# Editing a minibinder against an LprI-like protein

The target is a lysozyme inhibitor LprI-like N-terminal domain-containing protein from Erwiniaceae, and the sequence used here may cover just one domain. Its binding site is a helical surface that mixes hydrophobic and acidic side chains. All structures and binding effects described here are computed estimates, and none has been tested by experiment.

Target sequence: MSSFISYSARLALVIGVFNHLSYATMPFDETFSNCFSLPRDTVENNEFDCKTSVFEQSNKELEKEKEKLKAYIYKNYDNPWRLNDTKGAGIEIKDIFWERFNVSQKNWLVSRDAFCAAEAALPGSWASAAGDIEISCIITMNKRRIDEINMLYHPTLDNP

Starting minibinder, 82 residues: MSEVREYTVTIEIFGEEVEVSVDVVIEDGKPSLDDGSMRIFLIDGEKKIELSNRKLTRRERFFATFAAGRLRADFAVLAAAL

This is the structural model for those sequences.
Amino acid sequence: MSSFISYSARLALVIGVFNHLSYATMPFDETFSNCFSLPRDTVENNEFDCKTSVFEQSNKELEKEKEKLKAYIYKNYDNPWRLNDTKGAGIEIKDIFWERFNVSQKNWLVSRDAFCAAEAALPGSWASAAGDIEISCIITMNKRRIDEINMLYHPTLDNP
Amino acid sequence: MSEVREYTVTIEIFGEEVEVSVDVVIEDGKPSLDDGSMRIFLIDGEKKIELSNRKLTRRERFFATFAAGRLRADFAVLAAAL
């Protein structure tokens, strides 16, 4: 008997005996959660400025990692897409990779935003924490995407 | 044969209301966003403060970035249903 989605089947099939939602929800991103500990001794909202700064920086880091990947690919994959292409437009392997990666990144960004909007709906439209949940989710997903981008470095396929 | 319709959503985050509108181009029953038509407004009572091509504060950039992302996610769900 295999588990289809083990997290949803975790209850002992006894509905109403256990409330699986009684456990803590997903932890907030650590950098984002540090915003809740800031002093509040000024007229400005230090917490809000912290949250929006962390969010903006997270998005900048993702874009920076994308740019680093492009630079790596364009340095190391400077060969024609097809050998002996007498009618070619000079299409190179790096151009094919980058076109496909851009499609992947665009679709991933849409998926990220939808995923985090869905998570933020769980506490209800009235919940004051919904915005924090959504933004922390986006930051966490950005970090995971950076890990995925880093998986695309293939030193054994380079032209050394 | 193309048709243009305005798509508008109102989003709440961190106690603020943000209105986003964009034109949707419908061609042979297939909708697509005209990203260049996107307009984003912070709602302050009866006033709308457009987050346009002017220099935005960090606060304004946050709301613009978040709201544009939510609109695109909402539209992707709608488009997938067709």

The binder's helix lies across the site. Binder F62, F63, T65 and F66 cover a patch that includes target F48, F55 and I135, while binder R61 and R70 form salt bridges with target E56 and E134. Away from the helix, binder I13 and F14 reach the target around G131 and I135.

Each variant is compared with the baseline, meaning the best design so far.

## The binder helix and its C-terminal end

F62L, in the binder helix, is predicted to destabilize the complex severely. The phenylalanine rests against target T52, F55 and I135, whereas the leucine variant cannot be placed reliably on the target. Leucine is hydrophobic too, so the result suggests that this spot needs the size or flat shape of the ring. The starting design remains the baseline.

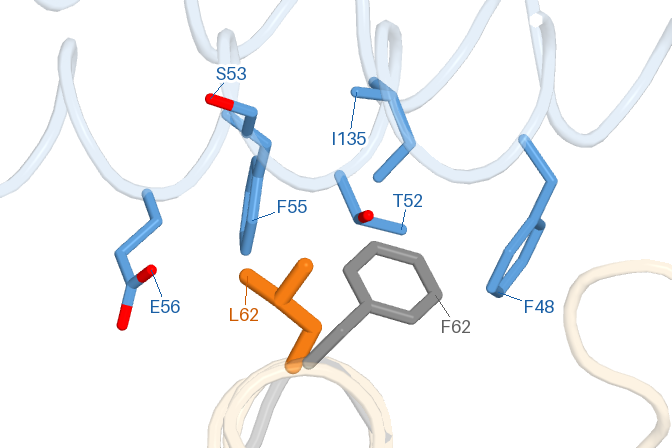
F62L overlaid on the earlier pose, with the old side chain in gray, the new one in orange and target residues, including T52, F55 and I135, in blue. Throughout, dashed lines are the polar contacts of just the one model drawn; the text goes by what most predictions agree on, which may be fewer bonds.

A81Q outperforms the baseline in silico. The position lies at the C-terminal end of the binder helix, where neither alanine nor glutamine keeps a consistent contact with the target. A polar, helix-compatible residue may suit the binder's own structure here, but the contacts do not explain the gain. A81Q is carried forward into the new baseline.

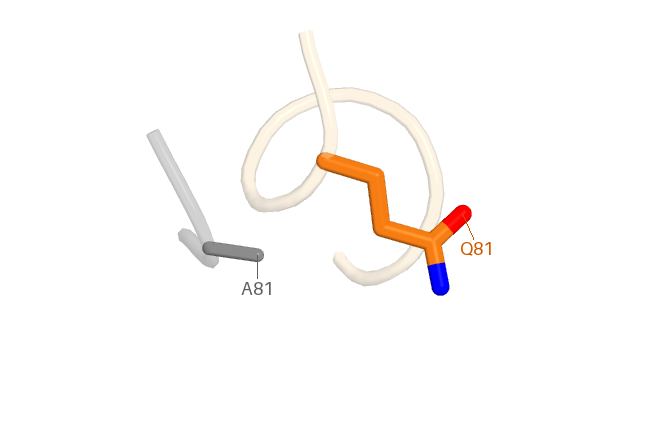
A81Q, with the earlier binder overlaid on the new pose and no target residue near enough to draw.

## The helix face opposite target F48, F55 and E56

R61Q underperforms in silico and is dropped. Glutamine at this helix position gives up the arginine's salt bridge to target E56 and finds no lasting contact in its place. Binder R58, about a turn away, also loses touch with target S53, so the cost may extend beyond the missing charge pair.

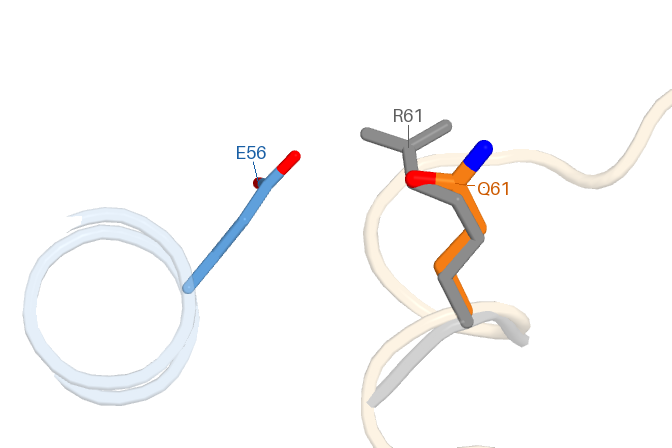
R61Q beside target E56.

With F63I, the model predicts a strongly destabilized complex. In the baseline this helix residue leans on target F48, but with isoleucine no dependable bound arrangement emerges. Losing the contact between aromatic rings is a plausible cause, and a beta-branched side chain may also sit less comfortably in a helix. F63 stays.

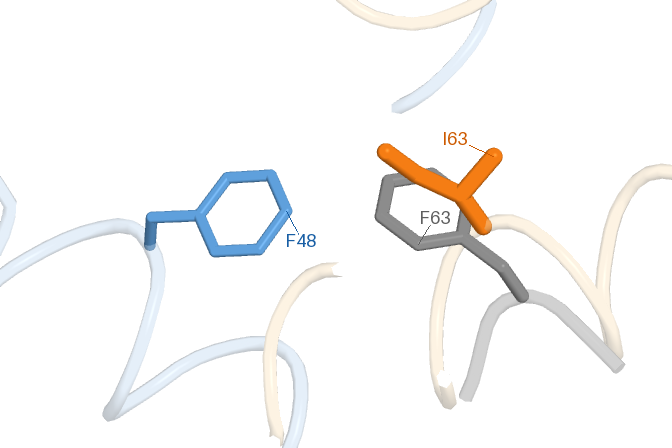
F63I beside target F48.

R61K underperforms the baseline by a wide margin in silico. Lysine preserves both the positive charge and the salt bridge to target E56, yet binder R58 again loses its contact with target S53. Arginine's broad guanidinium group may support a local geometry that lysine's amine cannot. The contacts do not explain why lysine fares worse than neutral glutamine, and the edit is not kept.

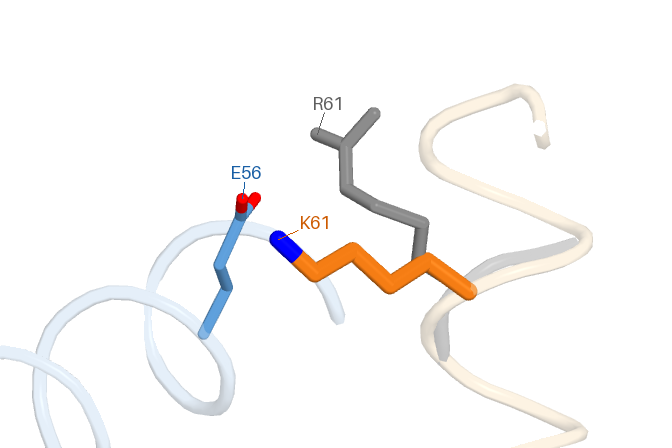
R61K with target E56.

F62Q is predicted to destabilize the complex greatly and is discarded. The ring that met target T52, F55 and I135 gives way to a flexible amide, and the binder's placement becomes uncertain. A polar group is probably a poor match for this largely nonpolar patch, although the leucine result suggests that losing the ring is damaging enough in itself.

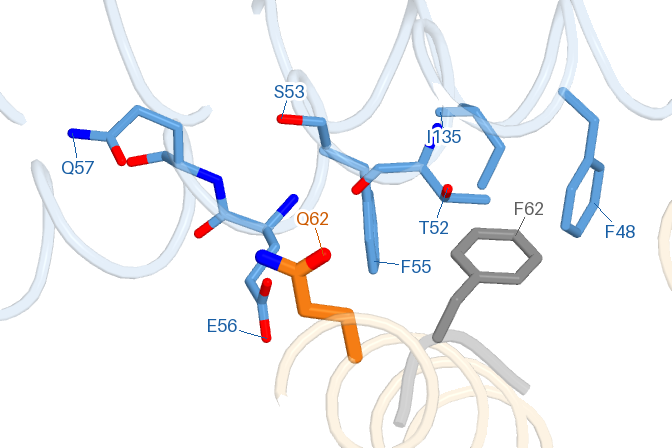
F62Q superimposed on the earlier pose, among target residues including F48, T52, F55 and I135.

## The flanks of the interface

A73N falls far short of the baseline in silico. Alanine, further along the binder helix, sits against target D113 and A114, and the asparagine variant has no well-defined docking position. The likely reading is that the two helices approach closely here, leaving room for a methyl group but little for a larger, polar amide. Alanine is retained.

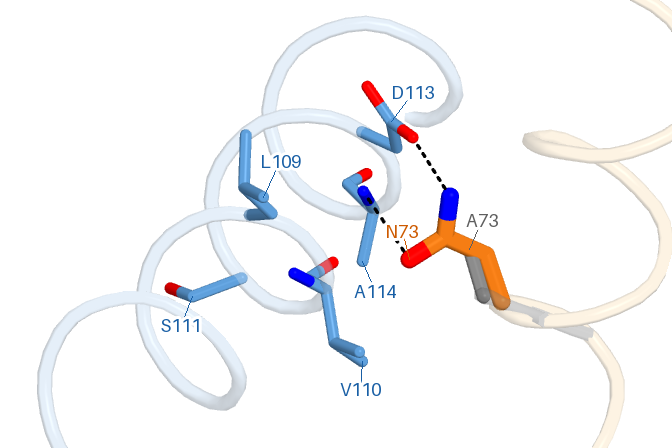
A73N near target V110, D113 and A114.

For K55E, the prediction is a large destabilization, so the baseline stands. This residue is in the loop preceding the binder helix, and neither lysine nor glutamate touches the target consistently. Direct contacts therefore offer no explanation. One possibility is longer-range electrostatics, since the edit makes the binder more negative as it faces a site rich in acidic residues.

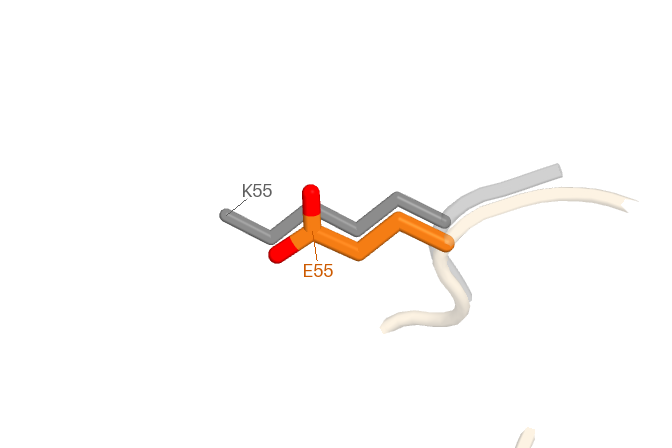
K55E, with no target residue within drawing range.

R70E underperforms heavily in silico. From the binder helix, arginine lies against target A117 and pairs with target E134, while the glutamate variant yields no trustworthy pose. Reversing the charge would turn that attraction into repulsion, and the shorter side chain may also fail to reach target A117. The baseline keeps R70.

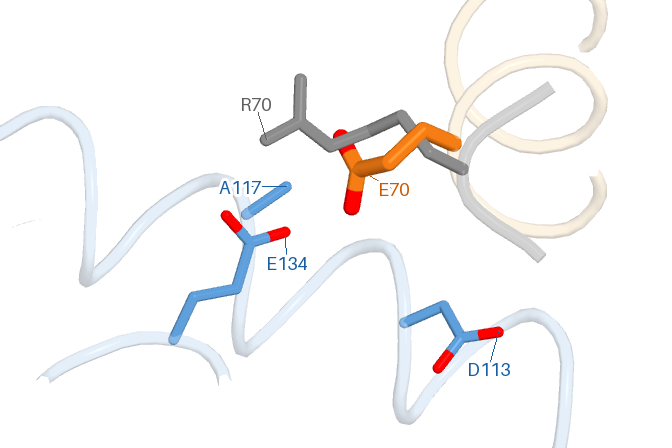
R70E overlaid on the earlier pose, with target D113, A117 and E134.

## The central patch and its rim

F66N is predicted to destabilize the complex sharply and is set aside. The phenylalanine extends from the binder helix onto target E134 and I135. With asparagine, the model no longer settles on a clear binding mode. A short polar side chain probably cannot cover the isoleucine and the nonpolar stem of the glutamate as the ring does.

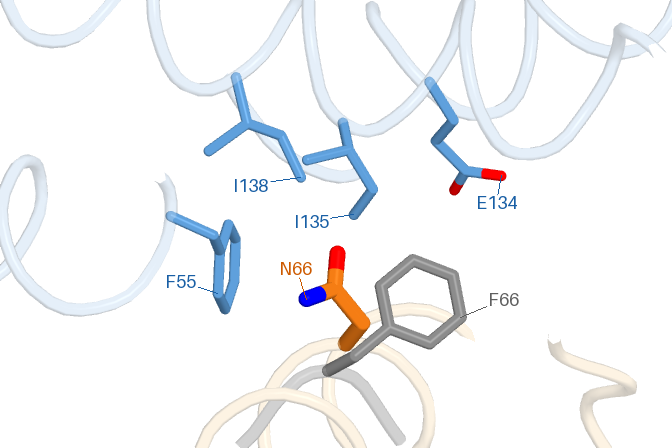
F66N superimposed on the earlier pose, with target F55, E134, I135 and I138.

R61E performs far below the baseline in silico. The salt bridge to target E56 disappears, glutamate makes no stable contact of its own, and binder R58 once more parts from target S53. Repulsion from target E56 may add to the penalty. Since neutral, positive and negative replacements all underperform, the position appears to favor arginine specifically, and R61 stays.

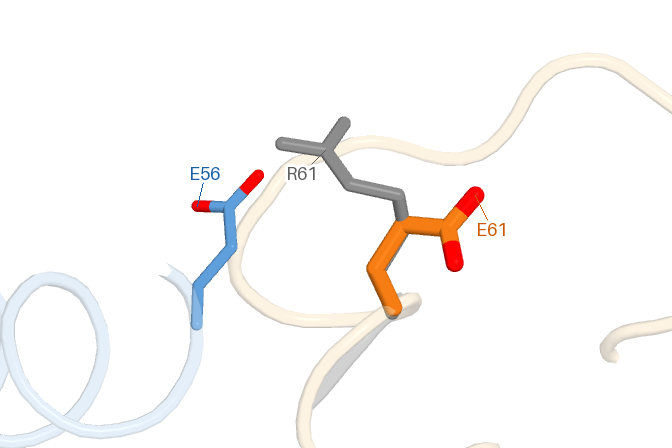
R61E opposite target E56.

F62N brings a major predicted destabilization and is not adopted. The packing against target T52, F55 and I135 is replaced by an uncertain fit for the whole binder. Leucine, glutamine and asparagine differ in polarity and length but share this outcome, which points to the large aromatic ring as the feature that matters.

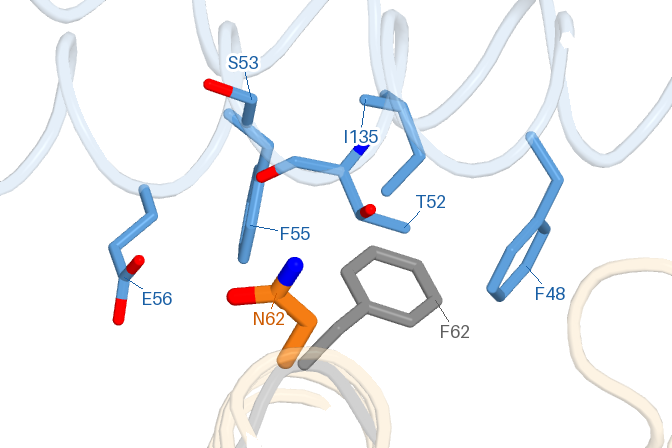
F62N placed on the earlier pose, with target residues including T52, F55 and I135.

F63L substantially underperforms in silico. Leucine does not maintain the phenylalanine's contact with target F48, and binder E16 now touches that residue, evidently without making up the loss. Leucine is a good helix former, so beta branching cannot account for both this result and that of F63I. The missing aromatic contact is the simpler shared explanation, and F63 is retained.

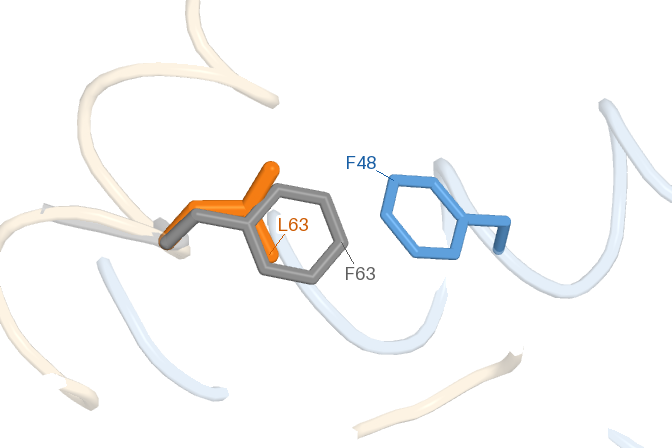
F63L next to target F48.

## The loop at target D132 and the adjoining strands

F14Y is predicted to stabilize the complex. In this binder loop, tyrosine keeps the phenylalanine's contacts with target F48, K51, G131, D132 and I135, and adds a hydrogen bond to D132. The edit seems to suit a pocket with hydrophobic walls and an acidic edge, because it preserves the ring while offering a hydroxyl as a donor. Binder R58 also gains a salt bridge to target D49, so the benefit may not come from the hydrogen bond alone. F14Y joins A81Q in the baseline.

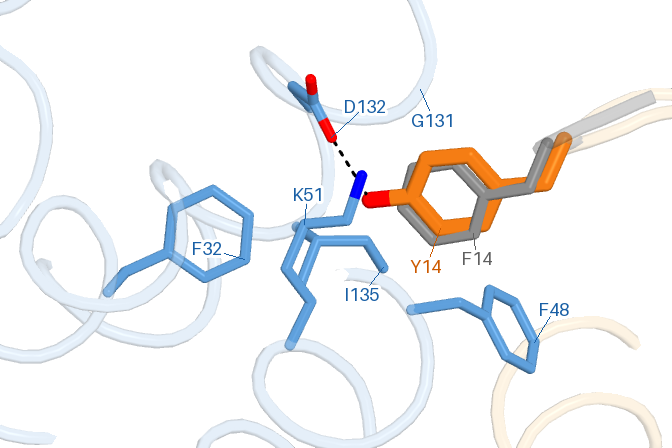
F14Y among target F32, F48, K51, G131, D132 and I135.

V25T leaves predicted stability essentially unchanged. The position is on the binder's second strand, and neither side chain engages the target in a sustained way. Threonine resembles valine in size and in its strand-friendly beta branching, which may be why the swap is tolerated. With no clear gain, it is not carried forward.

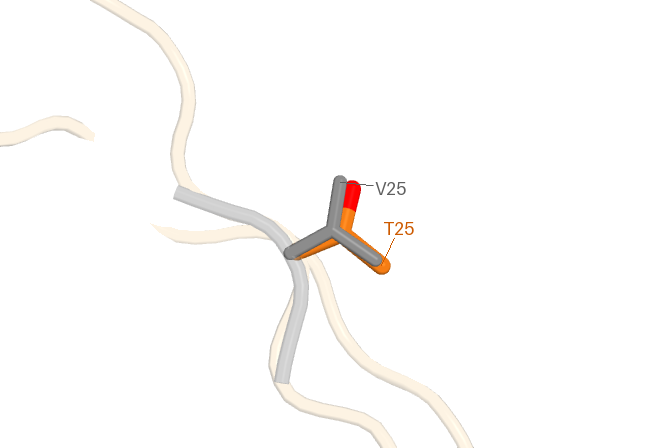
V25T, with no target residue close enough to show.

## The assembled interface

The best design overall is F14Y/A81Q. It far outperforms the starting design in silico, and its interface is predicted with confidence.

Final sequence: MSEVREYTVTIEIYGEEVEVSVDVVIEDGKPSLDDGSMRIFLIDGEKKIELSNRKLTRRERFFATFAAGRLRADFAVLAAQL

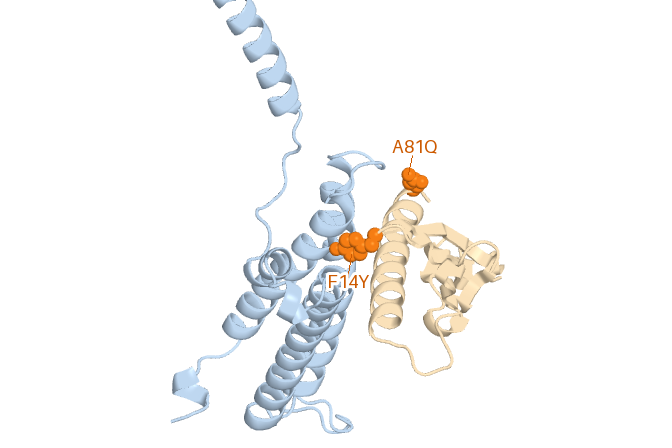
The final complex, with the target in pale blue, the binder in pale orange and the F14Y/A81Q side chains as orange spheres.

The predictions favor a binder that covers target F48, F55 and I135 with aromatic rings. Phenylalanine is preferred over every replacement tried at binder positions 62, 63 and 66. At position 14, tyrosine does better than phenylalanine, retaining the packing while hydrogen bonding to target D132. Binder I13, R58, R59 and T65 also contribute contacts, though their side-chain preferences are untested.

Around that core, the models favor arginine at binder positions 61 and 70, facing target E56 and E134, and a small residue at 73, against target D113 and A114. Away from direct contact, they prefer lysine to glutamate at binder position 55 and glutamine to alanine at 81. The edits to avoid, by these predictions, are those that trade a core ring for an aliphatic or amide side chain, crowd position 73, turn positive charges negative near this acidic site, or treat lysine as a stand-in for binder R61.